Changing a nanobody against a ChsH2 zinc ribbon protein

The target was the ChsH2 rubredoxin-like zinc ribbon domain-containing protein from Nitrosotenuis, or possibly one domain of it.

Target sequence: MRFEDELKKGSFIVGRCPKCHITVWPPSDFCTKCFEKLEYSPITQPGVLIEWSSKEGKVFGIVEFEQTVRVIGALAGSPSFNVGQKMIIQECGYENSPIFLFYPDSS

Starting nanobody, numbered sequentially: QVQLVESGGGLVQPGGSLRLSCAASGFTFSRRTMSWVRQAPGEGFEWVSSIGRLGRIIDGDSAKGRFTTSRDDAKNTLYLQMSNLQPEDTGVYYCATVEYSPFSGASESWGQGTQVTVSS

In silico complex, binder last:
């Protein structure tokens, strides 16, 4: 399973160990703790905003999913952001690195 | 220069429908995430929905089940089909576009809005 191809299709797919219950990204074939074969599925949303910054009116941050997977991306859909707020993935992609656009979870 | 012009607002009775349009120019429409945002009188802005470059639609809670967002890249036009409108949907509806990159984050540009009034 190639995570780059899934990101290009708009899918954020992670590995999940059915025995250890850890989430692995980038996904591998086997769990590094117990060597069980990983199961693959979409990441659970929403994530949690860990930190954010703004430069010249452009906003980006780090979002944590499933308490272990942290990714950087662009932030939009609000005039301001608070650490700890819930975020959802509007778009993802891959261009030499993972690309994410996050919006606030409005629920 | 980015230009976004909303139209299609008006007065409608509760339970009615409206279709909003947003004509876009000054950027490559097909490569941008587009959004609808609204503002009720005396309230802050509320994100209504967004549609990505690849056609993925994400709806806010207010839109889910009632509003349908679409885009026509050949016409550089964003649409919002609203159904079962209620008085709390009254407000100014803005079209917005997002520019972002992995190295510089995101910024938004907004139109001037179109008024939607739901009243009996």
């Amino acid at each position: 399973m190639r995570f780059e191809d899934e990101l290009k299709k708009g899918s954020f797919i992670v590995g999940r160990c059915p025995k250890c219950h850890i989430t692995v990204w980038p996904p591998s074939d086997f769990c590094t703790k117990c060597f069980e074969k990983l199961e693959y599925s979409p990441i659970t949303q929403p994530g949690v905003l860990i930190e954010w910054s703004s430069k010249e009116g452009k906003v980006f941050g780090i979002v944590e999913f499933e308490q272990t997977v942290r990714v950087i991306g662009a932030l939009a859909g609000s005039p301001s952001f608070n650490v700890g707020q819930k975020m959802i993935i509007q778009e993802c992609g891959y261009e030499n690195s993972p690309i994410f656009l996050f919006y606030p979870d409005s629920s | 220069q980015v230009q976004l012009v909303e139209s299609g607002g008006g007065l409608v009775q509760p339970g009615g429908s409206l279709r909003l349009s947003c004509a876009a120019s000054g950027f490559t429409f097909s490569r941008r995430t587009m959004s609808w945002v609204r503002q009720a009188p005396g309230e802050g802005f509320e994100w209504v929905s967004s549609i990505g470059r690849l056609g993925r639609i994400i709806d806010g809670d207010s839109a889910k089940g009632r509003f349908t967002t679409s885009r026509d890249d050949a016409k550089n036009t964003l649409y919002l089909q609203m159904s079962n409108l209620q008085p709390e949907d009254t407000g100014v509806y803005y079209c917005a576009t997002v520019e972002y990159s992995p190295f510089s984050g995101a910024s938004e540009s907004w139109g001037q809005g179109t008024q939607v009034t739901v009243s009996s």

Every structure and every effect on binding described here was computed, not measured.

Round 1 made the change G52→F in CDR2, and the predicted effect was negative. The glycine had lain at the edge of contact with target Q90 and E91, and the variant could not be placed reliably on the target. There may have been too little room for a ring. The starting design remained the parent, the best design so far, against which each variant was judged.

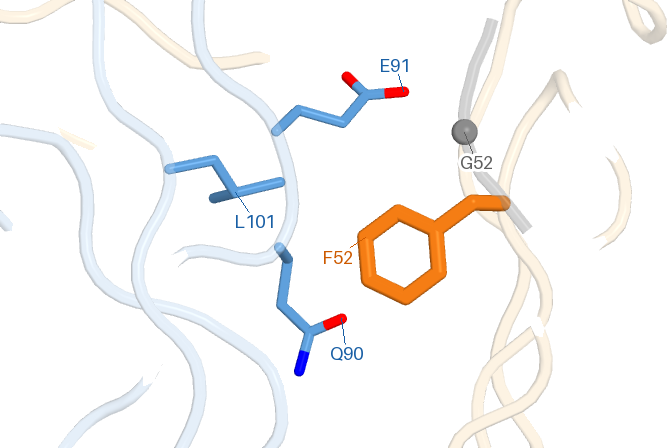
G52→F near target Q90, E91 and L101, with the old side chain gray, the new one orange and target residues blue. The close-ups each come from a single predicted structure, whose polar contacts are dashed; some don't hold up in repeat predictions, and the text doesn't count them.

Round 2 combined V98→D and A106→D in CDR3, giving a poorer predicted binder that was set aside. V98 had rested against target A76 and L101, while A106 had shared a backbone hydrogen bond with target V59. The variant's binding mode was uncertain. Burying a carboxylate against nonpolar groups is costly, which could explain the result, though neither change was tested alone.

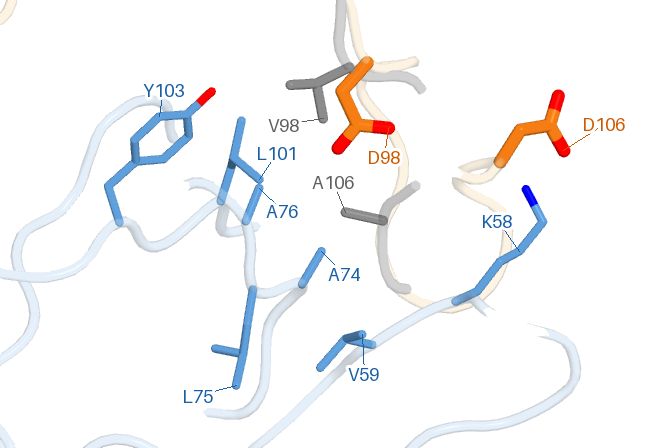
V98→D and A106→D laid onto the parent's pose, near target V59, A76 and L101.

In round 3, S107→H in CDR3 left predicted binding about the same. The serine had only grazed target G57 and K58, so there was perhaps little to lose. The histidine variant had no dependable pose to interpret, and the parent was kept.

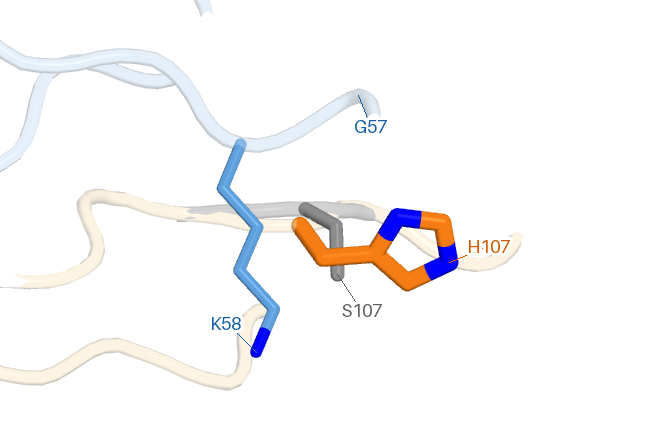
S107→H beside target G57 and K58.

Round 4 tried Y100→F in CDR3, which was predicted to improve binding. Removing the hydroxyl cost a hydrogen bond to target E91, but the ring still lay against target A74, I99 and L101. Elsewhere, binder R53 settled against E91 and gained a hydrogen bond to the target's C92 backbone, while binder V98 and E108 lost contact with target A76, and E108 its bond to the G77 backbone. A nonpolar ring may have suited this greasy patch while leaving E91 more available to R53. The variant became the parent.

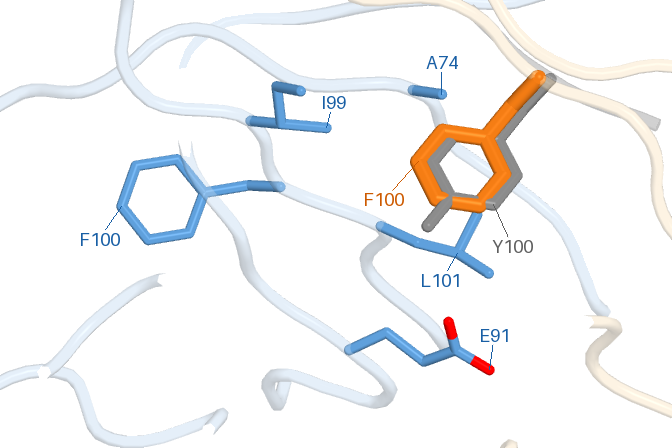
Y100→F among target A74, E91, I99, F100 and L101.

Round 5 paired R32→H in CDR1 with G105→D in CDR3 and was predicted to impair binding. R32 had made only faint contact with target E91, and G105 with target K58, V59, F60 and A74. With the variant's placement in doubt, the cause was unclear, although the loop may have needed glycine's small size or flexibility. Both changes were dropped.

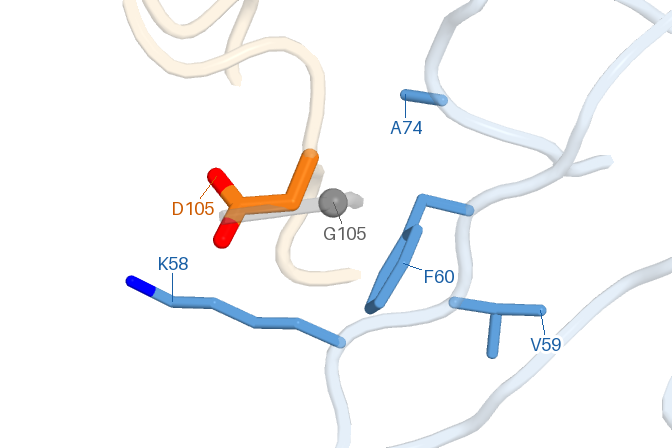
G105→D near target K58, V59, F60 and A74.

Round 6 made R32→I alone, and the predicted effect was strongly positive. Where arginine had brushed target E91, isoleucine made no consistent contact, so the benefit was presumably indirect. Binder R53 gained a hydrogen bond to the target's K8 backbone, and framework residues W47 and K64 met target P104 and S106, respectively. Meanwhile, binder F100 left target A74, and binder A106 lost its backbone bond to target V59. This suggested a small shift in how the nanobody sat. I32 was carried forward.

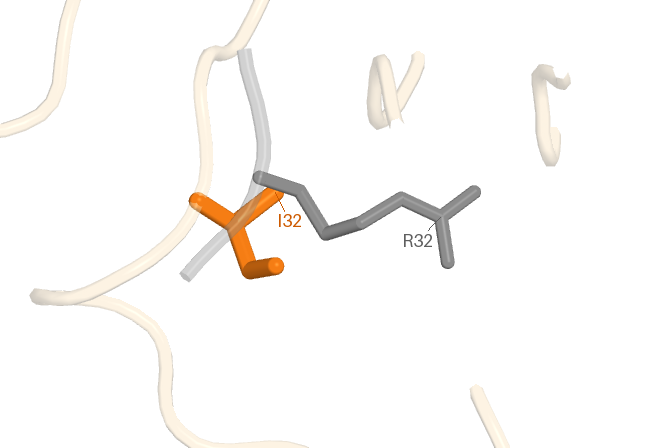
R32→I, with no target residue close enough to draw.

With I51→L in CDR2 and V98→R in CDR3, round 7 produced a far poorer predicted binder, and the parent stood. I51 had hardly reached target Q90, whereas V98 had leaned on target L101. No trustworthy pose emerged. Both charges tried at position 98 had now accompanied losses, consistent with a nonpolar site, but each had come with a second change.

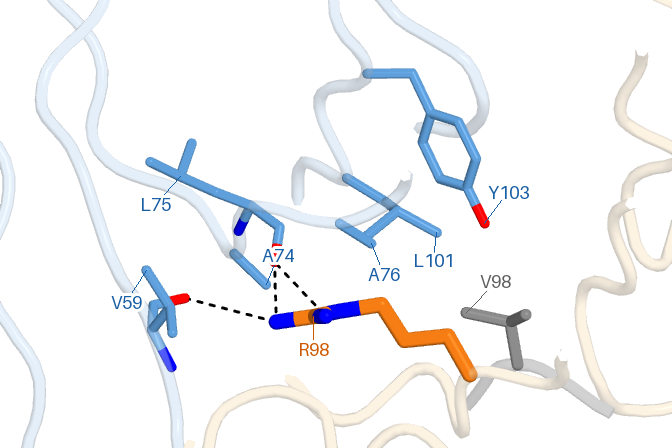
V98→R near target A76, L101 and Y103.

Round 8 introduced R56→M and I58→L in CDR2, together predicted to improve binding. Methionine gave up the arginine's hydrogen bond to the target's I89 backbone but kept its own backbone bond to target Q90. Leucine covered target I88, Q90 and Y103, as isoleucine had. A subtly better nonpolar fit was possible, but the contacts did not show which change helped. Both entered the parent.

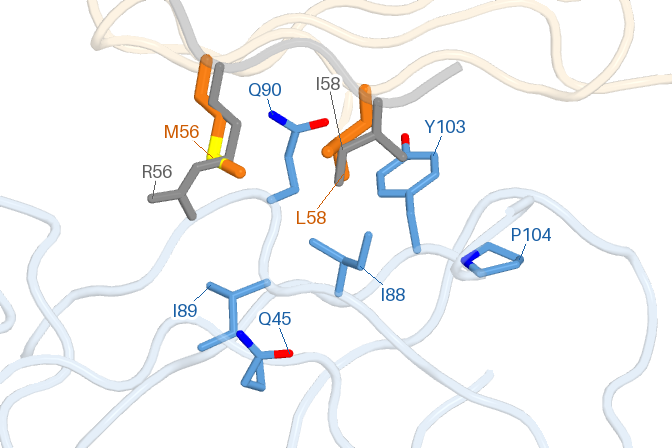
R56→M and I58→L beside target I88, I89, Q90 and Y103.

For G105→M in CDR3, in round 9, the predicted effect was negative. Glycine had skirted target K58, V59, F60 and A74, whereas methionine stayed in light contact with K58 alone. As with the earlier aspartate, adding a side chain may have disturbed the loop's approach to the target. Glycine was retained.

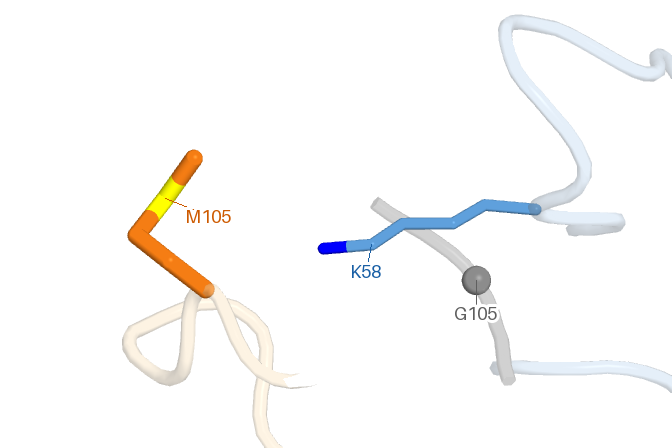
G105→M near target K58, with the old binder laid onto the new pose.

Round 10 brought P102→A and S104→D into CDR3 and yielded a better predicted binder. Proline's firm contact with target I99 gave way to alanine's light touches on target I72, S97, P98 and I99. Aspartate, like serine, only brushed target K58. Removing proline may have relaxed the loop, or the negative charge may have suited the nearby lysine, but this round could not separate the two. The pair was carried forward.

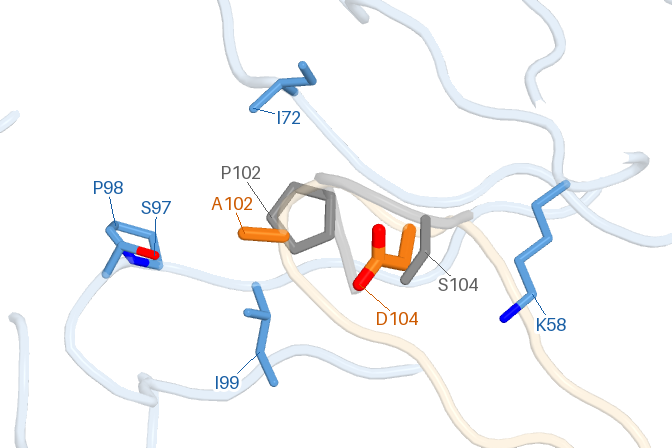
P102→A and S104→D near target K58, I72, S97, P98 and I99.

Round 11, S50→H in CDR2 with S107→W in CDR3, was predicted to impair binding severely and was discarded. S50 had hydrogen-bonded to target Q90 and nestled against target Y103, while S107 had been marginal to target K58. The new complex could not be modelled with confidence. Crowding at position 50 was a plausible cause, though the tryptophan could have contributed.

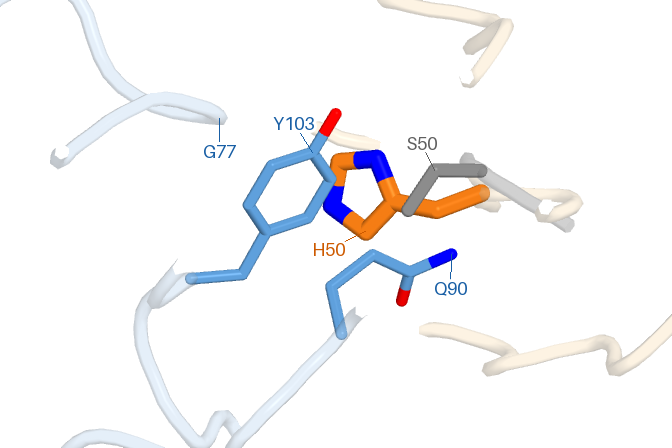
S50→H near target G77, Q90 and Y103.

In round 12, L58→Y in CDR2 and F103→K in CDR3 had a strongly negative predicted effect. Binder L58 had fitted against target I88, Q90 and Y103, and binder F103 against target I72. The variant lacked a reliable pose. One change added bulk and the other put charge at a hydrophobic contact, so either might have been responsible. Neither was kept.

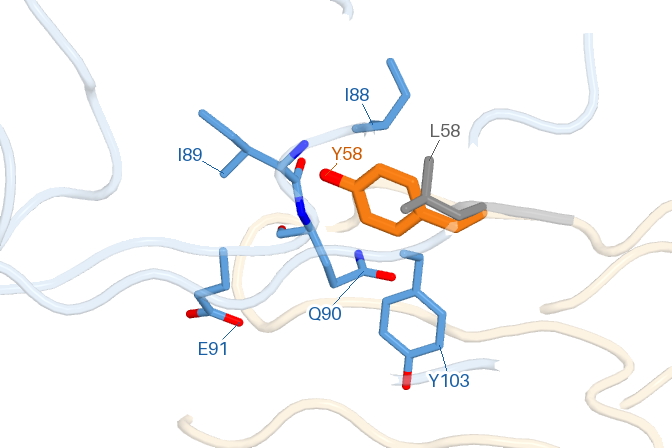
L58→Y laid onto the parent's pose, near target I88, Q90 and Y103.

Round 13 combined S101→T and F103→I in CDR3, and the result was a poorer predicted binder. Serine had lightly touched target A74 and I99, and threonine reached only I99. Isoleucine merely skimmed target F60 and I72, where phenylalanine had pressed against I72. The shorter side chain may have lacked the necessary reach, though the threonine's share was unknown. The parent was unchanged.

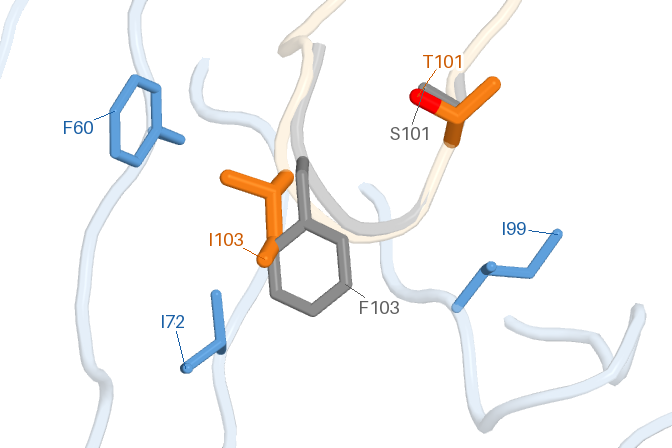
S101→T and F103→I near target F60, I72 and I99.

The predicted effect of D104→N in CDR3, in round 14, was neutral. Both side chains made only glancing contact with target K58. The negative charge therefore seemed to matter little, which weakened the charge explanation for round 10 without proving that A102 deserved the credit. Aspartate stayed.

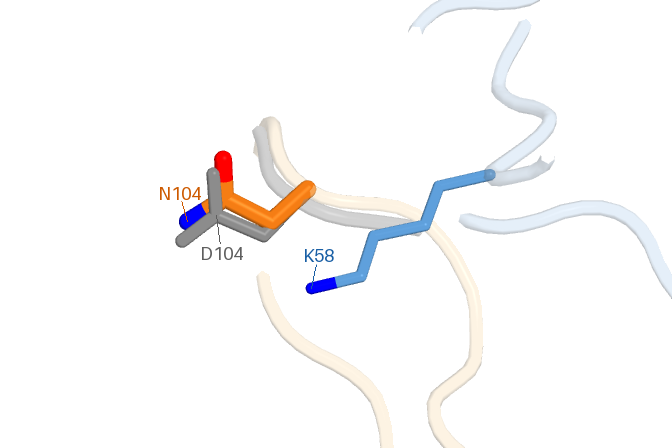
D104→N beside target K58.

Round 15 tested L58→F in CDR2 by itself, and it was predicted to impair binding greatly. Leucine had sat against target I88, Q90 and Y103, but the phenylalanine variant found no convincing placement and was dropped. Isoleucine and leucine had both been accommodated, while both aromatic replacements came with large losses, suggesting that shape mattered as well as hydrophobicity.

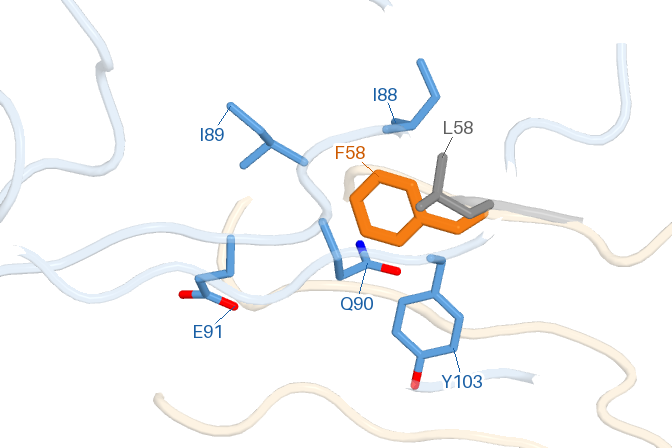
L58→F laid onto the parent's pose, near target I88, Q90 and Y103.

Round 16 changed S35→I in CDR1 and gave a much poorer predicted binder. Isoleucine made fuller contact with target Y103 than serine had. However, binder W47 lost target P104, and binder K64 lost its hydrogen bond to the target's S106 backbone. The added bulk may have wedged the framework away, gaining a local contact at its neighbors' expense. Serine was kept.

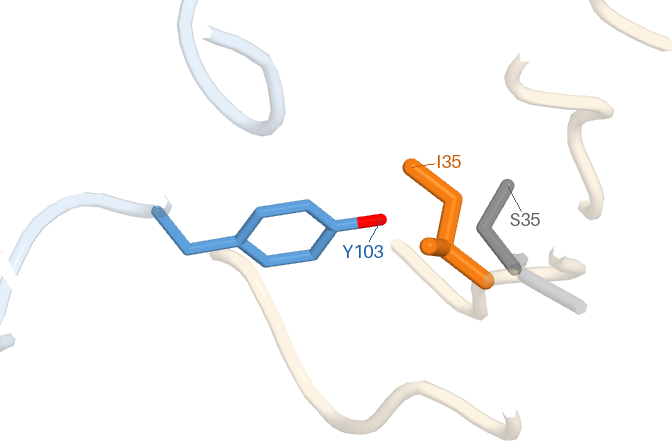
S35→I next to target Y103.

In round 17, the reversion F100→Y in CDR3 had a large negative predicted effect. The parent's ring had contacted target E91, C92, I99, F100 and L101. Tyrosine traded C92 for A74 and restored the hydrogen bond to E91, while binder A106 regained its backbone bond to target V59 and binder S107 met target K58. Yet binder R53 lost both its close fit against E91 and its bond to the target's K8 backbone. As in round 4, the hydroxyl appeared to compete with R53, and phenylalanine stayed.

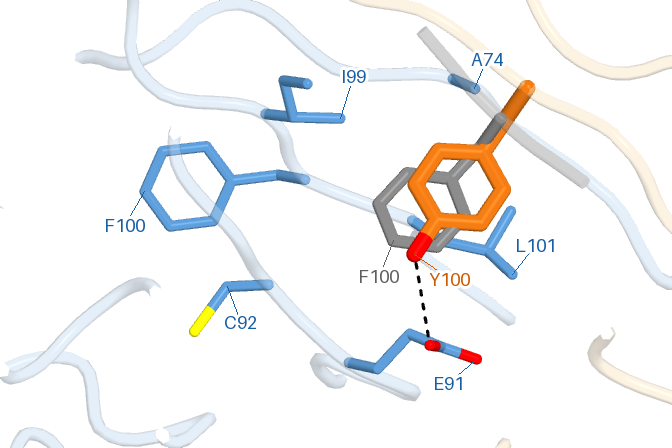
F100→Y among target A74, E91, C92, I99, F100 and L101.

Round 18 made R53→H in CDR2, which was predicted to impair binding sharply. Arginine had lain against target E91, formed a salt bridge and a backbone hydrogen bond with it, and reached the target's K8 backbone. The variant's pose was unresolved. Shorter and mostly uncharged, histidine probably could not replace that network, and it was not adopted.

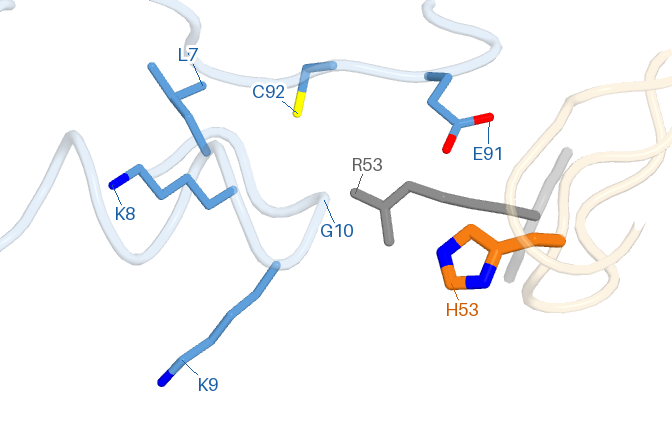
R53→H laid onto the parent's pose, near target K8, E91 and C92.

Round 19 joined F100→Y with A106→G in CDR3, producing a far poorer predicted binder. Binder F100 had occupied the patch around target I99 and L101, and A106 had loosely bordered target residues including V59 and A76. No reliable pose was obtained. Tyrosine alone had already been costly, so glycine evidently did not rescue it, and the parent was kept.

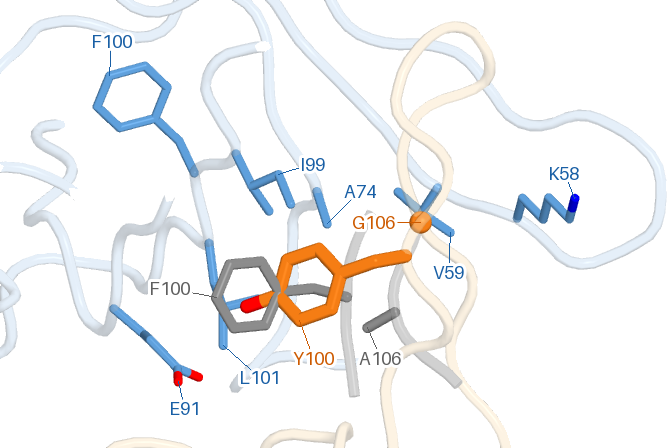
F100→Y and A106→G near target V59, A74, E91, I99 and L101.

The best design overall was the one from round 10, carrying R32→I, R56→M, I58→L, Y100→F, P102→A and S104→D. It was a far better predicted binder than the start, with a confidently modelled interface.

Final sequence: QVQLVESGGGLVQPGGSLRLSCAASGFTFSRITMSWVRQAPGEGFEWVSSIGRLGMILDGDSAKGRFTTSRDDAKNTLYLQMSNLQPEDTGVYYCATVEFSAFDGASESWGQGTQVTVSS

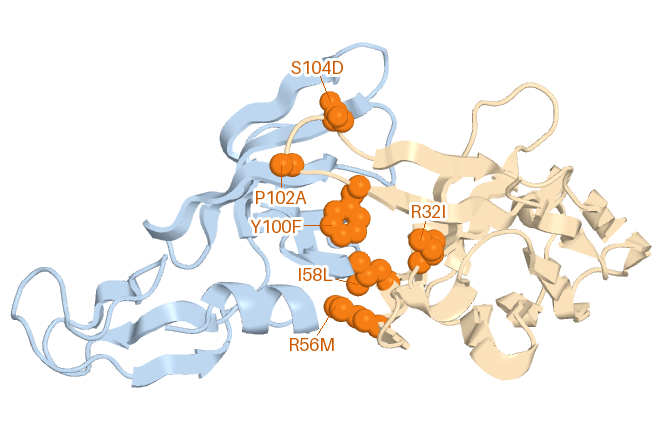
The final complex, with the target pale blue, the binder pale orange and the side chains that differ from the start as orange spheres.

Against this target, the predictions favored a binder built around the strand from I88 to C92 and the neighboring stretch from I99 to P104. Target E91 was best served by a long, positive arginine at binder position 53, with binder T33 adding a hydrogen bond. Target Q90 took hydrogen bonds from binder S50 and the backbone of M56. Around these, the favored side chains were nonpolar: phenylalanine without a hydroxyl at binder position 100, against target I99 and L101; valine at 98, against L101; and a branched aliphatic residue at 58, against target I88 and Y103. Binder F103 covered target I72, while framework W47 and K64 held the target's Y103 to S106 stretch. Isoleucine was much preferred to arginine at binder position 32, despite making no lasting contact.

The predictions argued against tyrosine at binder position 100, histidine at 53 and aromatic rings at 58, and for keeping 35, 52 and 105 small. With less certainty, because the changes came in pairs, they also disfavored charge at 98 or 103 and bulk at 50. An added contact or hydrogen bond was no guarantee of better predicted binding when it came at the expense of R53 or the framework's hold on the target.